The starting design is a 119-residue nanobody against 4a-hydroxytetrahydrobiopterin dehydratase from an unclassified Flavobacteriaceae bacterium. Residues are numbered sequentially along each chain, not by an antibody scheme.

Target: MEPLKRKYSFSSFEEAIVFIDQVAPIFSRENHHPQITNFYNTVEFVYFTTSANNTVTELDHKIANEVESSYKTLIRQS

Starting design: QVQLQESGGGLVQSGGSLRLSCAASRNISSFNAVGWYRQAPGNQRELVASILSSGRLLYVDSVKGRFTISRDIAENTVYLQMNSLNPEDTAVYYCKGLDLTRAGLVGYWGKGTQVTVSS

Predicted complex (target, then binder):
């Protein structure tokens, strides 16, 4: 099965951490959690549904789109 | 025991200003980030602005140009200056400190302060 993957880059580790914290409530609200991988200033989300034989469902797309929208609304300033 | 206490909320007319304060029981520079979040009725709690340990600032686009986050390390306090308020800014505002520990990323929440913007 082809997983749904989304990767985001930030200017620092702390910005990546703030982003993960910002979007975590989406996963808790839906009781549906992606695999989250942080490497320094990047975060990768892998979406799939274990109860659907590890396929990608409409819920995965919904959650991925909300995370994407949160990323687009974030404005960085120093 | 980490404690965060918000203050400065209240009722204000559209177009007005408020300044929120978040007093911490621990050195605010020791957090990886300290931020302001808000929750309107029926919505999830959402990020508004954050100040990173480096001093770098983050804002969401809906508050860009209207809100300013700052800190006073000597007073151990983080501030949110809110200008040009509109009814859509009505929410409970929470302060949160993020701390990356050996056990993982830990968030400490304040109890919140109500901001109400009337038309």
């Amino acid at each position: 099965m082809e997983p749904l993957k989304r990767k985001y880059s930030f200017s620092s580790f702390e910005e990546a951490i703030v982003f993960i914290d910002q979007v975590a409530p989406i996963f808790s609200r839906e009781n549906h959690h992606p695999q989250i991988t942080n490497f320094y200033n990047t975060v990768e989300f892998v979406y799939f549904t274990t109860s659907a034989n590890n396929t990608v469902t409409e819920l995965d797309h919904k959650i991925a789109n909300e995370v994407e929208s949160s990323y687009k609304t974030l404005i960085r300033q120093s | 025991q980490v404690q965060l206490q918000e203050s400065g909320g209240g009722l204000v007319q559209s177009g007005g200003s408020l300044r929120l304060s978040c007093a911490a029981s621990r050195n605010i520079s020791s957090f990886n980030a300290v931020g302001w979040y808000r929750q309107a009725p029926g919505n999830q709690r959402e990020l508004v602005a954050s100040i990173l340990s480096s001093g770098r600032l983050l804002y969401v686009d809906s508050v860009k140009g209207r809100f300013t986050i700052s800190r006073d390390i000597a007073e151990n306090t983080v501030y949110l200056q809110m200008n040009s308020l509109n009814p859509e800014d009505t929410a409970v505002y929470y302060c949160k400190g993020l701390d990356l520990t050996r056990a993982g990323l830990v968030g400490y929440w304040g109890k919140g302060t109500q901001v109400t913007v009337s038309s």

The binder lies across a target helix, with CDR3 leucines covering the target's Phe13, Ile17 and Val18. Binder Tyr37 and Lys96 engage target Asp21, and binder Gln44 reaches target Pro25 and Arg29. Alongside, binder residues 57, 59 and 61 form backbone hydrogen bonds with the target's C-terminal stretch at Gln77, Ile75 and Thr73. All structures and effects here come from computation, not experiment.

## Round 1

Y59V replaces a CDR2 tyrosine that bonds to the backbone of target Ile75 and rests against Gln77. With this edit, predicted affinity falls. Valine loses the backbone bond and only grazes target Gln77, suggesting that the chains pair less well here. The starting design remains the parent.

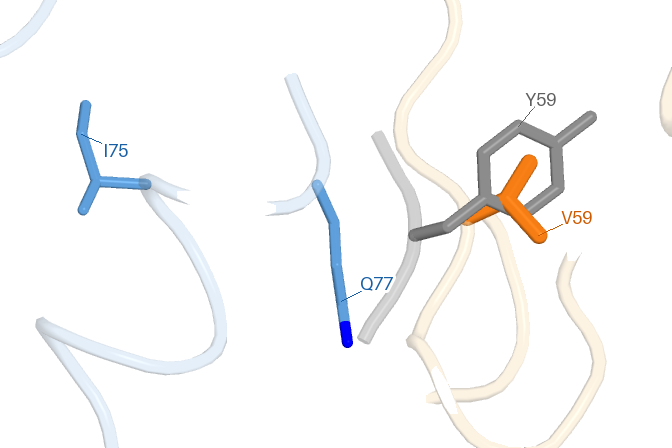
Y59V beside target Ile75 and Gln77, with the old side chain gray, the new one orange and target residues blue. Here and below, any dashes link polar atoms that lie close in one sampled model; the text follows the consensus of the predictions, so the two can differ.

## Round 2

L58I/Y59A/L100M edits Tyr59 again, along with Leu58, which touches target Glu15, Val18 and Arg76, and Leu100, which touches target Phe13. The change seems to do little to predicted binding, and the parent stays. Binder Ile58 and Ala59 keep their predecessors' contacts, while Met100 adds target Ile17. The backbone pairing apparently can survive without the tyrosine ring.

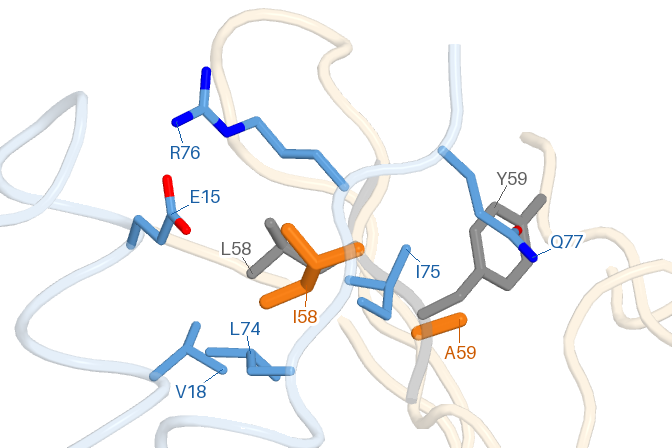
L58I and Y59A with target Glu15, Val18 and Leu74 through Gln77.

## Round 3

L57G removes a side chain that leans on target Gln77, at a position that also bonds to that residue's backbone. The modelled consequence is a gain, and this becomes the parent. Glycine keeps the bond, and binder Leu58 now reaches target Leu74. A more flexible backbone may let CDR2 settle against the target strand.

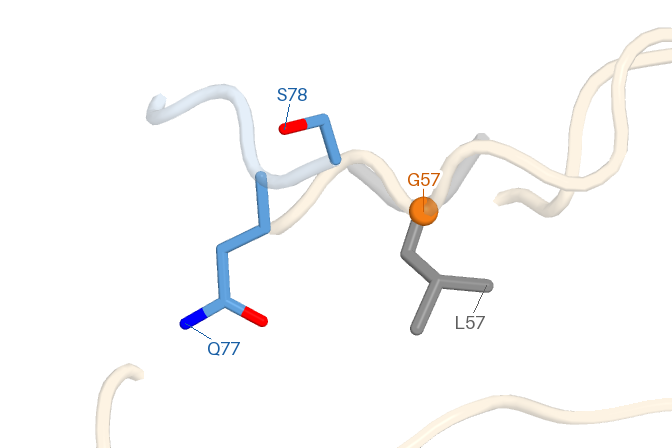
L57G near target Gln77 and Ser78.

## Round 4

R56N/L58Y/L98W replaces Arg56, now against target Ser78; Leu58, against target Glu15, Val18 and Leu74; and Leu98, against target Val18 and Asp21. Predicted affinity falls steeply, so the parent stays. The complex cannot be modelled with confidence. The larger rings may crowd target Val18, but no single edit can be blamed.

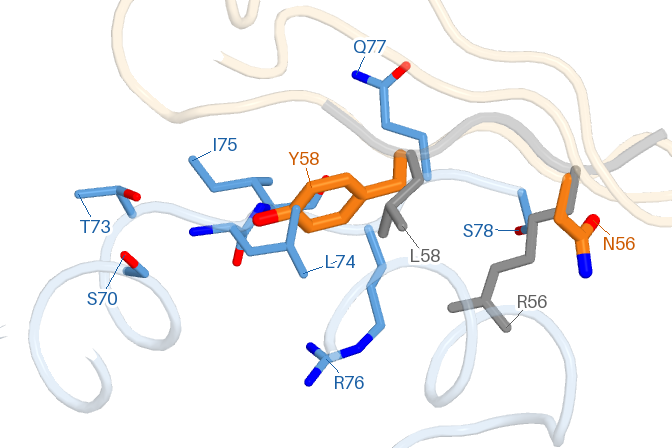
L58Y and R56N laid onto the parent's pose, near target Ser70 and Thr73 through Ser78.

## Round 5

L58N alone alters the leucine lying between the target's helix and strand. The change seems to hurt predicted binding badly and is dropped. No reliable pose emerges. Asparagine is similar in size but polar, so the likely problem is an amide placed against target Val18 and Leu74.

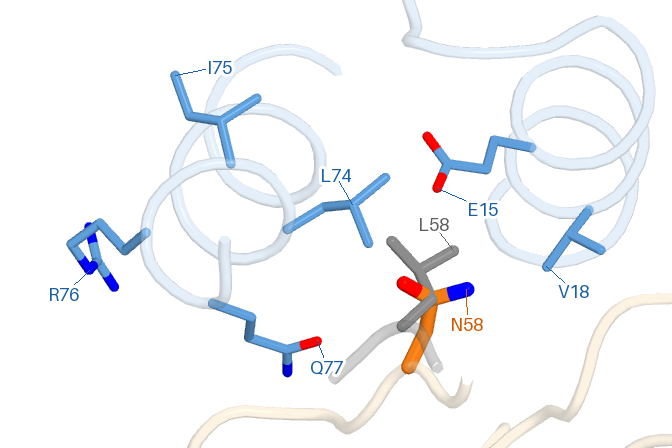
L58N among target Glu15, Val18 and Leu74 through Gln77.

## Round 6

R56N/L58F/L98I revisits the arginine beside target Ser78 and the two leucines flanking target Val18. The computed result is a large loss, and the parent is kept. Again the binder's placement is uncertain. Both leucine replacements are hydrophobic, so shape may matter too, though R56N could also contribute.

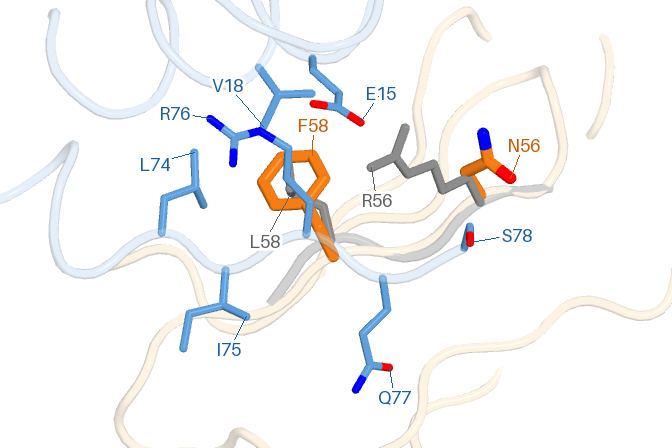
L58F and R56N on the parent's pose, with target Glu15, Val18 and Leu74 through Ser78.

## Round 7

A33V/L52G/L58Q changes Ala33, which just brushes target Val18; Leu52, which covers target Glu14 and Glu15; and Leu58 once more. Expected affinity drops sharply, and the edits are discarded. There is no trustworthy complex to inspect. A polar residue at 58 echoes round 5, but removing the Leu52 side chain or enlarging Ala33 may add to the cost.

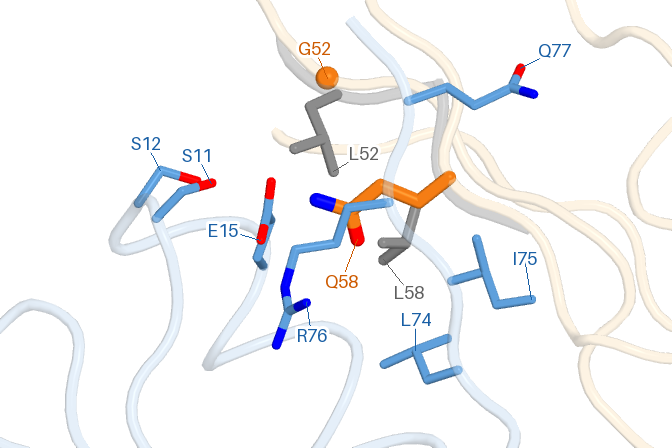
L58Q and L52G on the parent's pose, near target Ser11, Ser12, Glu15 and Leu74 through Gln77.

## Round 8

S50R edits a small CDR2 residue touching target Val18. The change seems to hurt greatly in the prediction and is not kept. The model finds no convincing arrangement, probably because a long, charged side chain cannot fit over this hydrophobic spot.

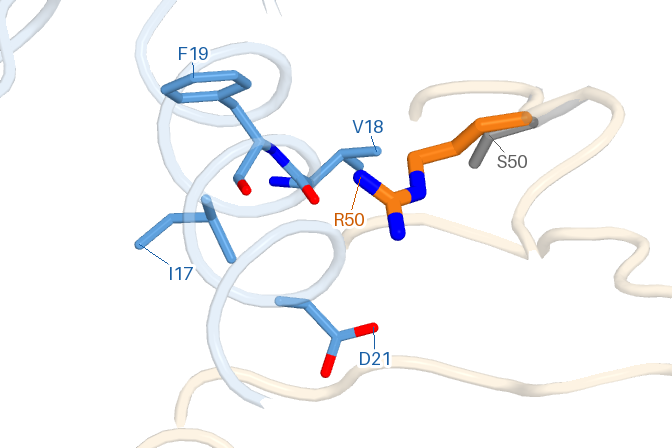
S50R on the parent's pose, beside target Ile17, Val18, Phe19 and Asp21.

## Round 9

Y59V returns, now on the Gly57 parent, where tyrosine still bonds to target Ile75 and touches Gln77. The predicted consequence is a large gain, making this the parent.

Valine keeps the backbone bond and lies against both target residues. Binder Ile69 gains a backbone hydrogen bond to target Gln77, binder Arg56 approaches the like-charged target Arg76, and binder Leu58 leaves target Val18. Only position 57 differs from round 1, so glycine plausibly gives the strand-favoring valine freedom to align.

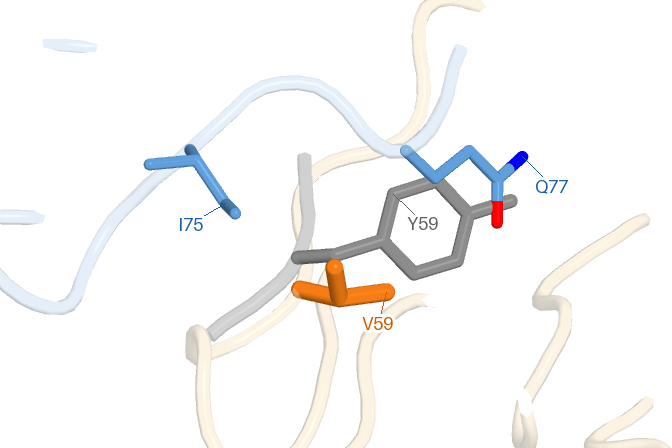
Y59V with target Ile75 and Gln77.

## Round 10

L58F/L98Y/L100V replaces the leucines touching target Glu15, Leu74 and Arg76 (Leu58), Val18 and Asp21 (Leu98), and Phe13 (Leu100). Predicted affinity falls a long way, and the parent stands.

The binder shifts. Its Phe58 meets target Phe19, Gln22, Ser70, Thr73 and Leu74, its Tyr98 meets Val18 and Gln22, and its Val100 meets Glu14 and Ile17. Hydrogen bonds from binder Tyr37 to target Asp21 and from binder Gln44 to target Arg29 disappear. The new contacts apparently do not repay the displacement.

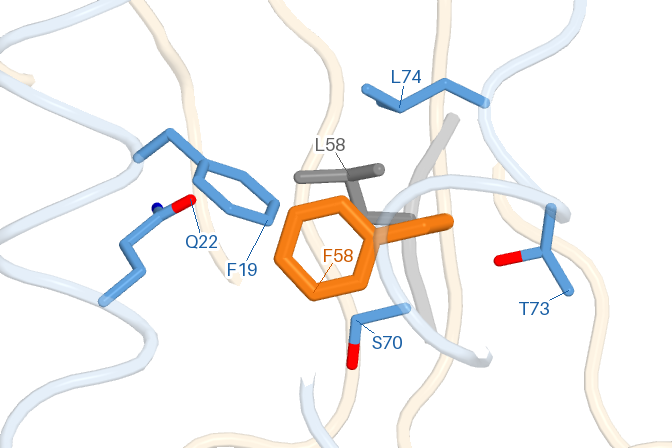
L58F with the parent laid onto the variant's pose, among target Phe19, Gln22, Ser70, Thr73 and Leu74.

## Round 11

L52F edits the leucine over target Glu14 and Glu15. The change seems to hurt predicted binding and is left behind. The ring adds target Val18, but binder Tyr37 loses its bond to target Asp21, and binder Leu58 loses target Leu74. The extra bulk may nudge neighboring contacts apart.

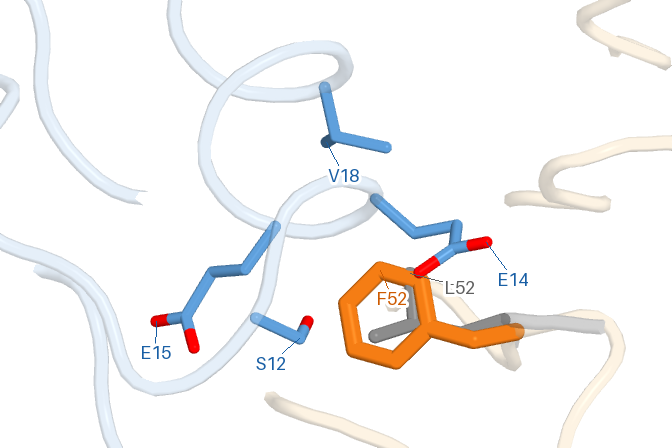
L52F near target Ser12, Glu14, Glu15 and Val18.

## Round 12

N32L replaces a CDR1 asparagine resting on target Ile17. For modelled complex formation it makes no clear difference, so the parent stays. Leucine also reaches target Glu14, but a hydrophobic contact beside a charged group probably offers little.

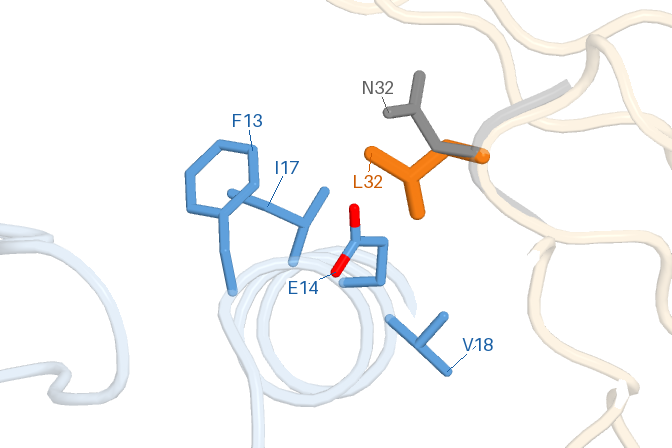
N32L with target Phe13, Glu14, Ile17 and Val18.

## Round 13

R56K/K96R/D99G changes Arg56, which hydrogen-bonds to target Ser11 and lies against target Arg76; Lys96, salt-bridged to target Asp21; and Asp99, which has no steady contact. Predicted affinity rises, and all three edits enter the parent.

Binder Lys56 loses the Ser11 bond and remains near target Arg76, Arg96 keeps the salt bridge, and Gly99 makes no lasting contact. Binder Asn32 now bonds to target Glu14, and binder Tyr37 to the backbone of target Asp21 and Gln22. A closer fit along the helix may explain the gain, but the edits' shares cannot be separated.

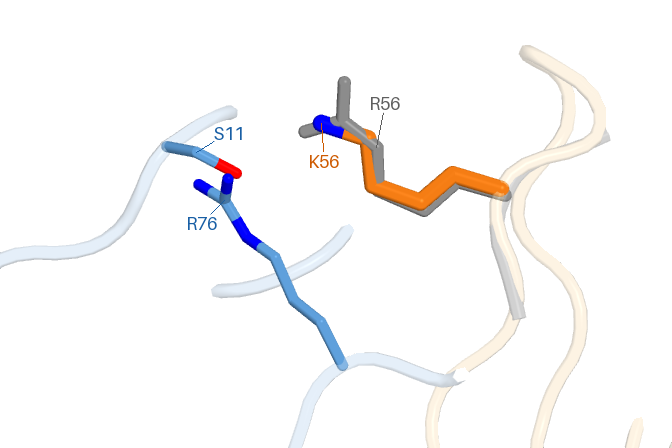
R56K near target Ser11 and Arg76.

## Round 14

N32L is repeated now that the asparagine bonds to target Glu14 as well as touching Ile17. The change seems to leave predicted binding level and is not adopted. Leucine contacts target Phe13, Glu14 and Ile17, perhaps trading the hydrogen bond for packing of similar worth.

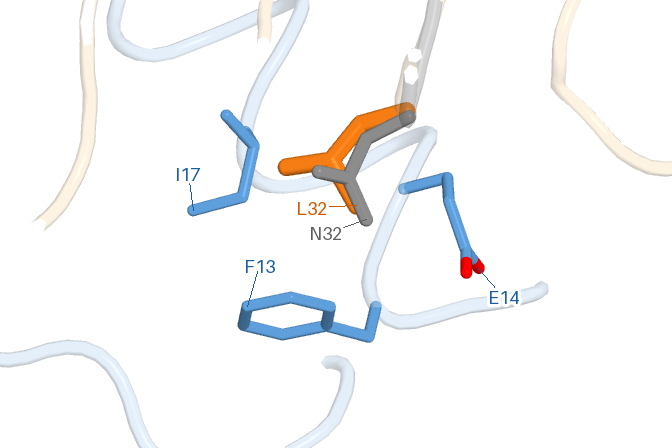
N32L beside target Phe13, Glu14 and Ile17.

## Round 15

F31L/N32L/V106D combines that edit with changes at Phe31 and Val106, neither in steady contact with the target. The computed consequence is essentially no difference, and the parent stays. Binder Leu32 sits as in round 14, while Leu31 and Asp106 remain off the interface, which probably explains their tolerance. Binder Gln44 gives up target Pro25 and leans on Arg29.

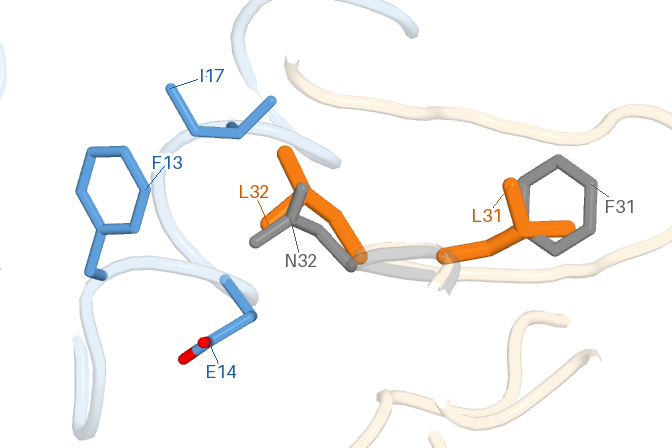
N32L and F31L with target Phe13, Glu14 and Ile17.

## Round 16

V34M edits a CDR1 residue with no persistent target contact. Expected affinity holds steady, and the parent is unchanged. Methionine does not engage the target either, consistent with a position outside the interface.

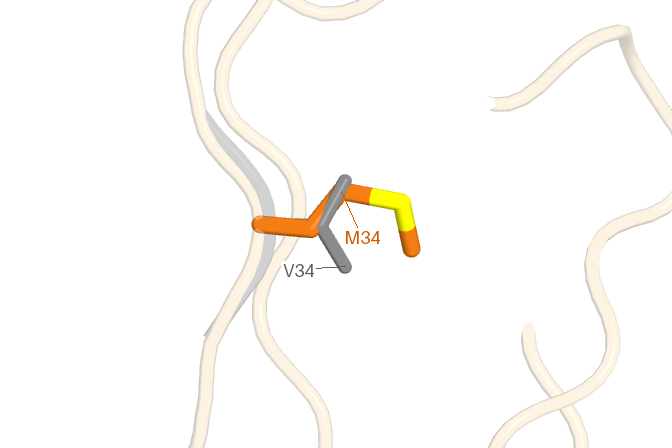
V34M, with no target residue close enough to draw.

## Round 17

L105I alters the CDR3 leucine on target Ile17. The change seems to do little in the prediction and is not kept. Isoleucine adds target Ile20, while binder Asn32 loses its bond to target Glu14, and these effects may cancel.

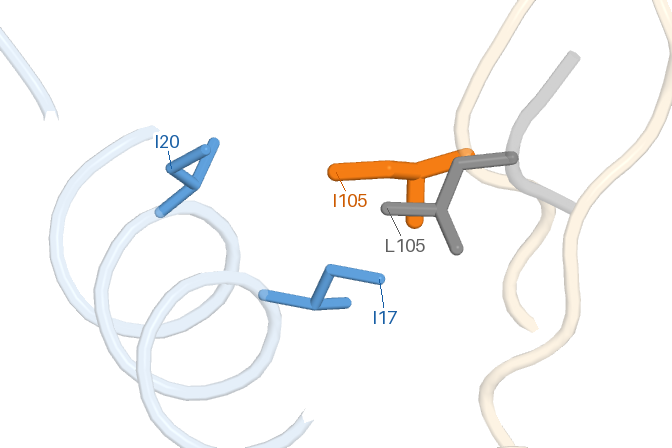
L105I beside target Ile17 and Ile20.

## What the target favors

The best design comes from round 13 and carries R56K/L57G/Y59V/K96R/D99G. Its interface is modelled with confidence, and its predicted binding is far better than the start's.

Final design: QVQLQESGGGLVQSGGSLRLSCAASRNISSFNAVGWYRQAPGNQRELVASILSSGKGLVVDSVKGRFTISRDIAENTVYLQMNSLNPEDTAVYYCRGLGLTRAGLVGYWGKGTQVTVSS

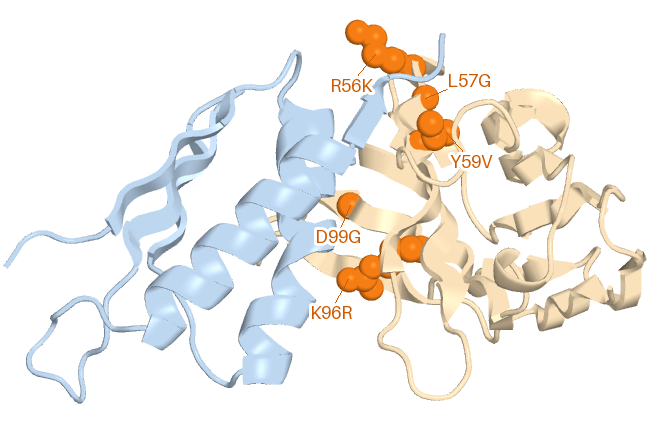
The final complex, with the target pale blue, the binder pale orange and side chains that differ from the start as orange spheres.

Along target Thr73 to Gln77, the predictions favor backbone pairing through binder positions 57, 59 and 61. Glycine suits 57, and valine at 59 helps with that glycine but hurts beside the original leucine.

Over the target's Phe13, Ile17, Val18 and Leu74, they favor aliphatic side chains: leucine at binder 58, or perhaps isoleucine, and leucines at 98, 100 and 105, with some latitude at the last two. Binder Leu52 suits target Glu14 and Glu15, and position 32 accepts asparagine or leucine.

The favored designs also keep a positive residue at binder 96 and Tyr37 against target Asp21, with binder Gln44 near target Arg29, although Tyr37 and Gln44 are never edited.

The predictions argue against a polar residue at binder 58, arginine in place of the small Ser50, and phenylalanine at 52. Aromatics at 58 and 98 appear only in combinations, but every such design fares far worse. Added contacts are best avoided when they cost the backbone pairing or the hydrogen bonds around target Asp21.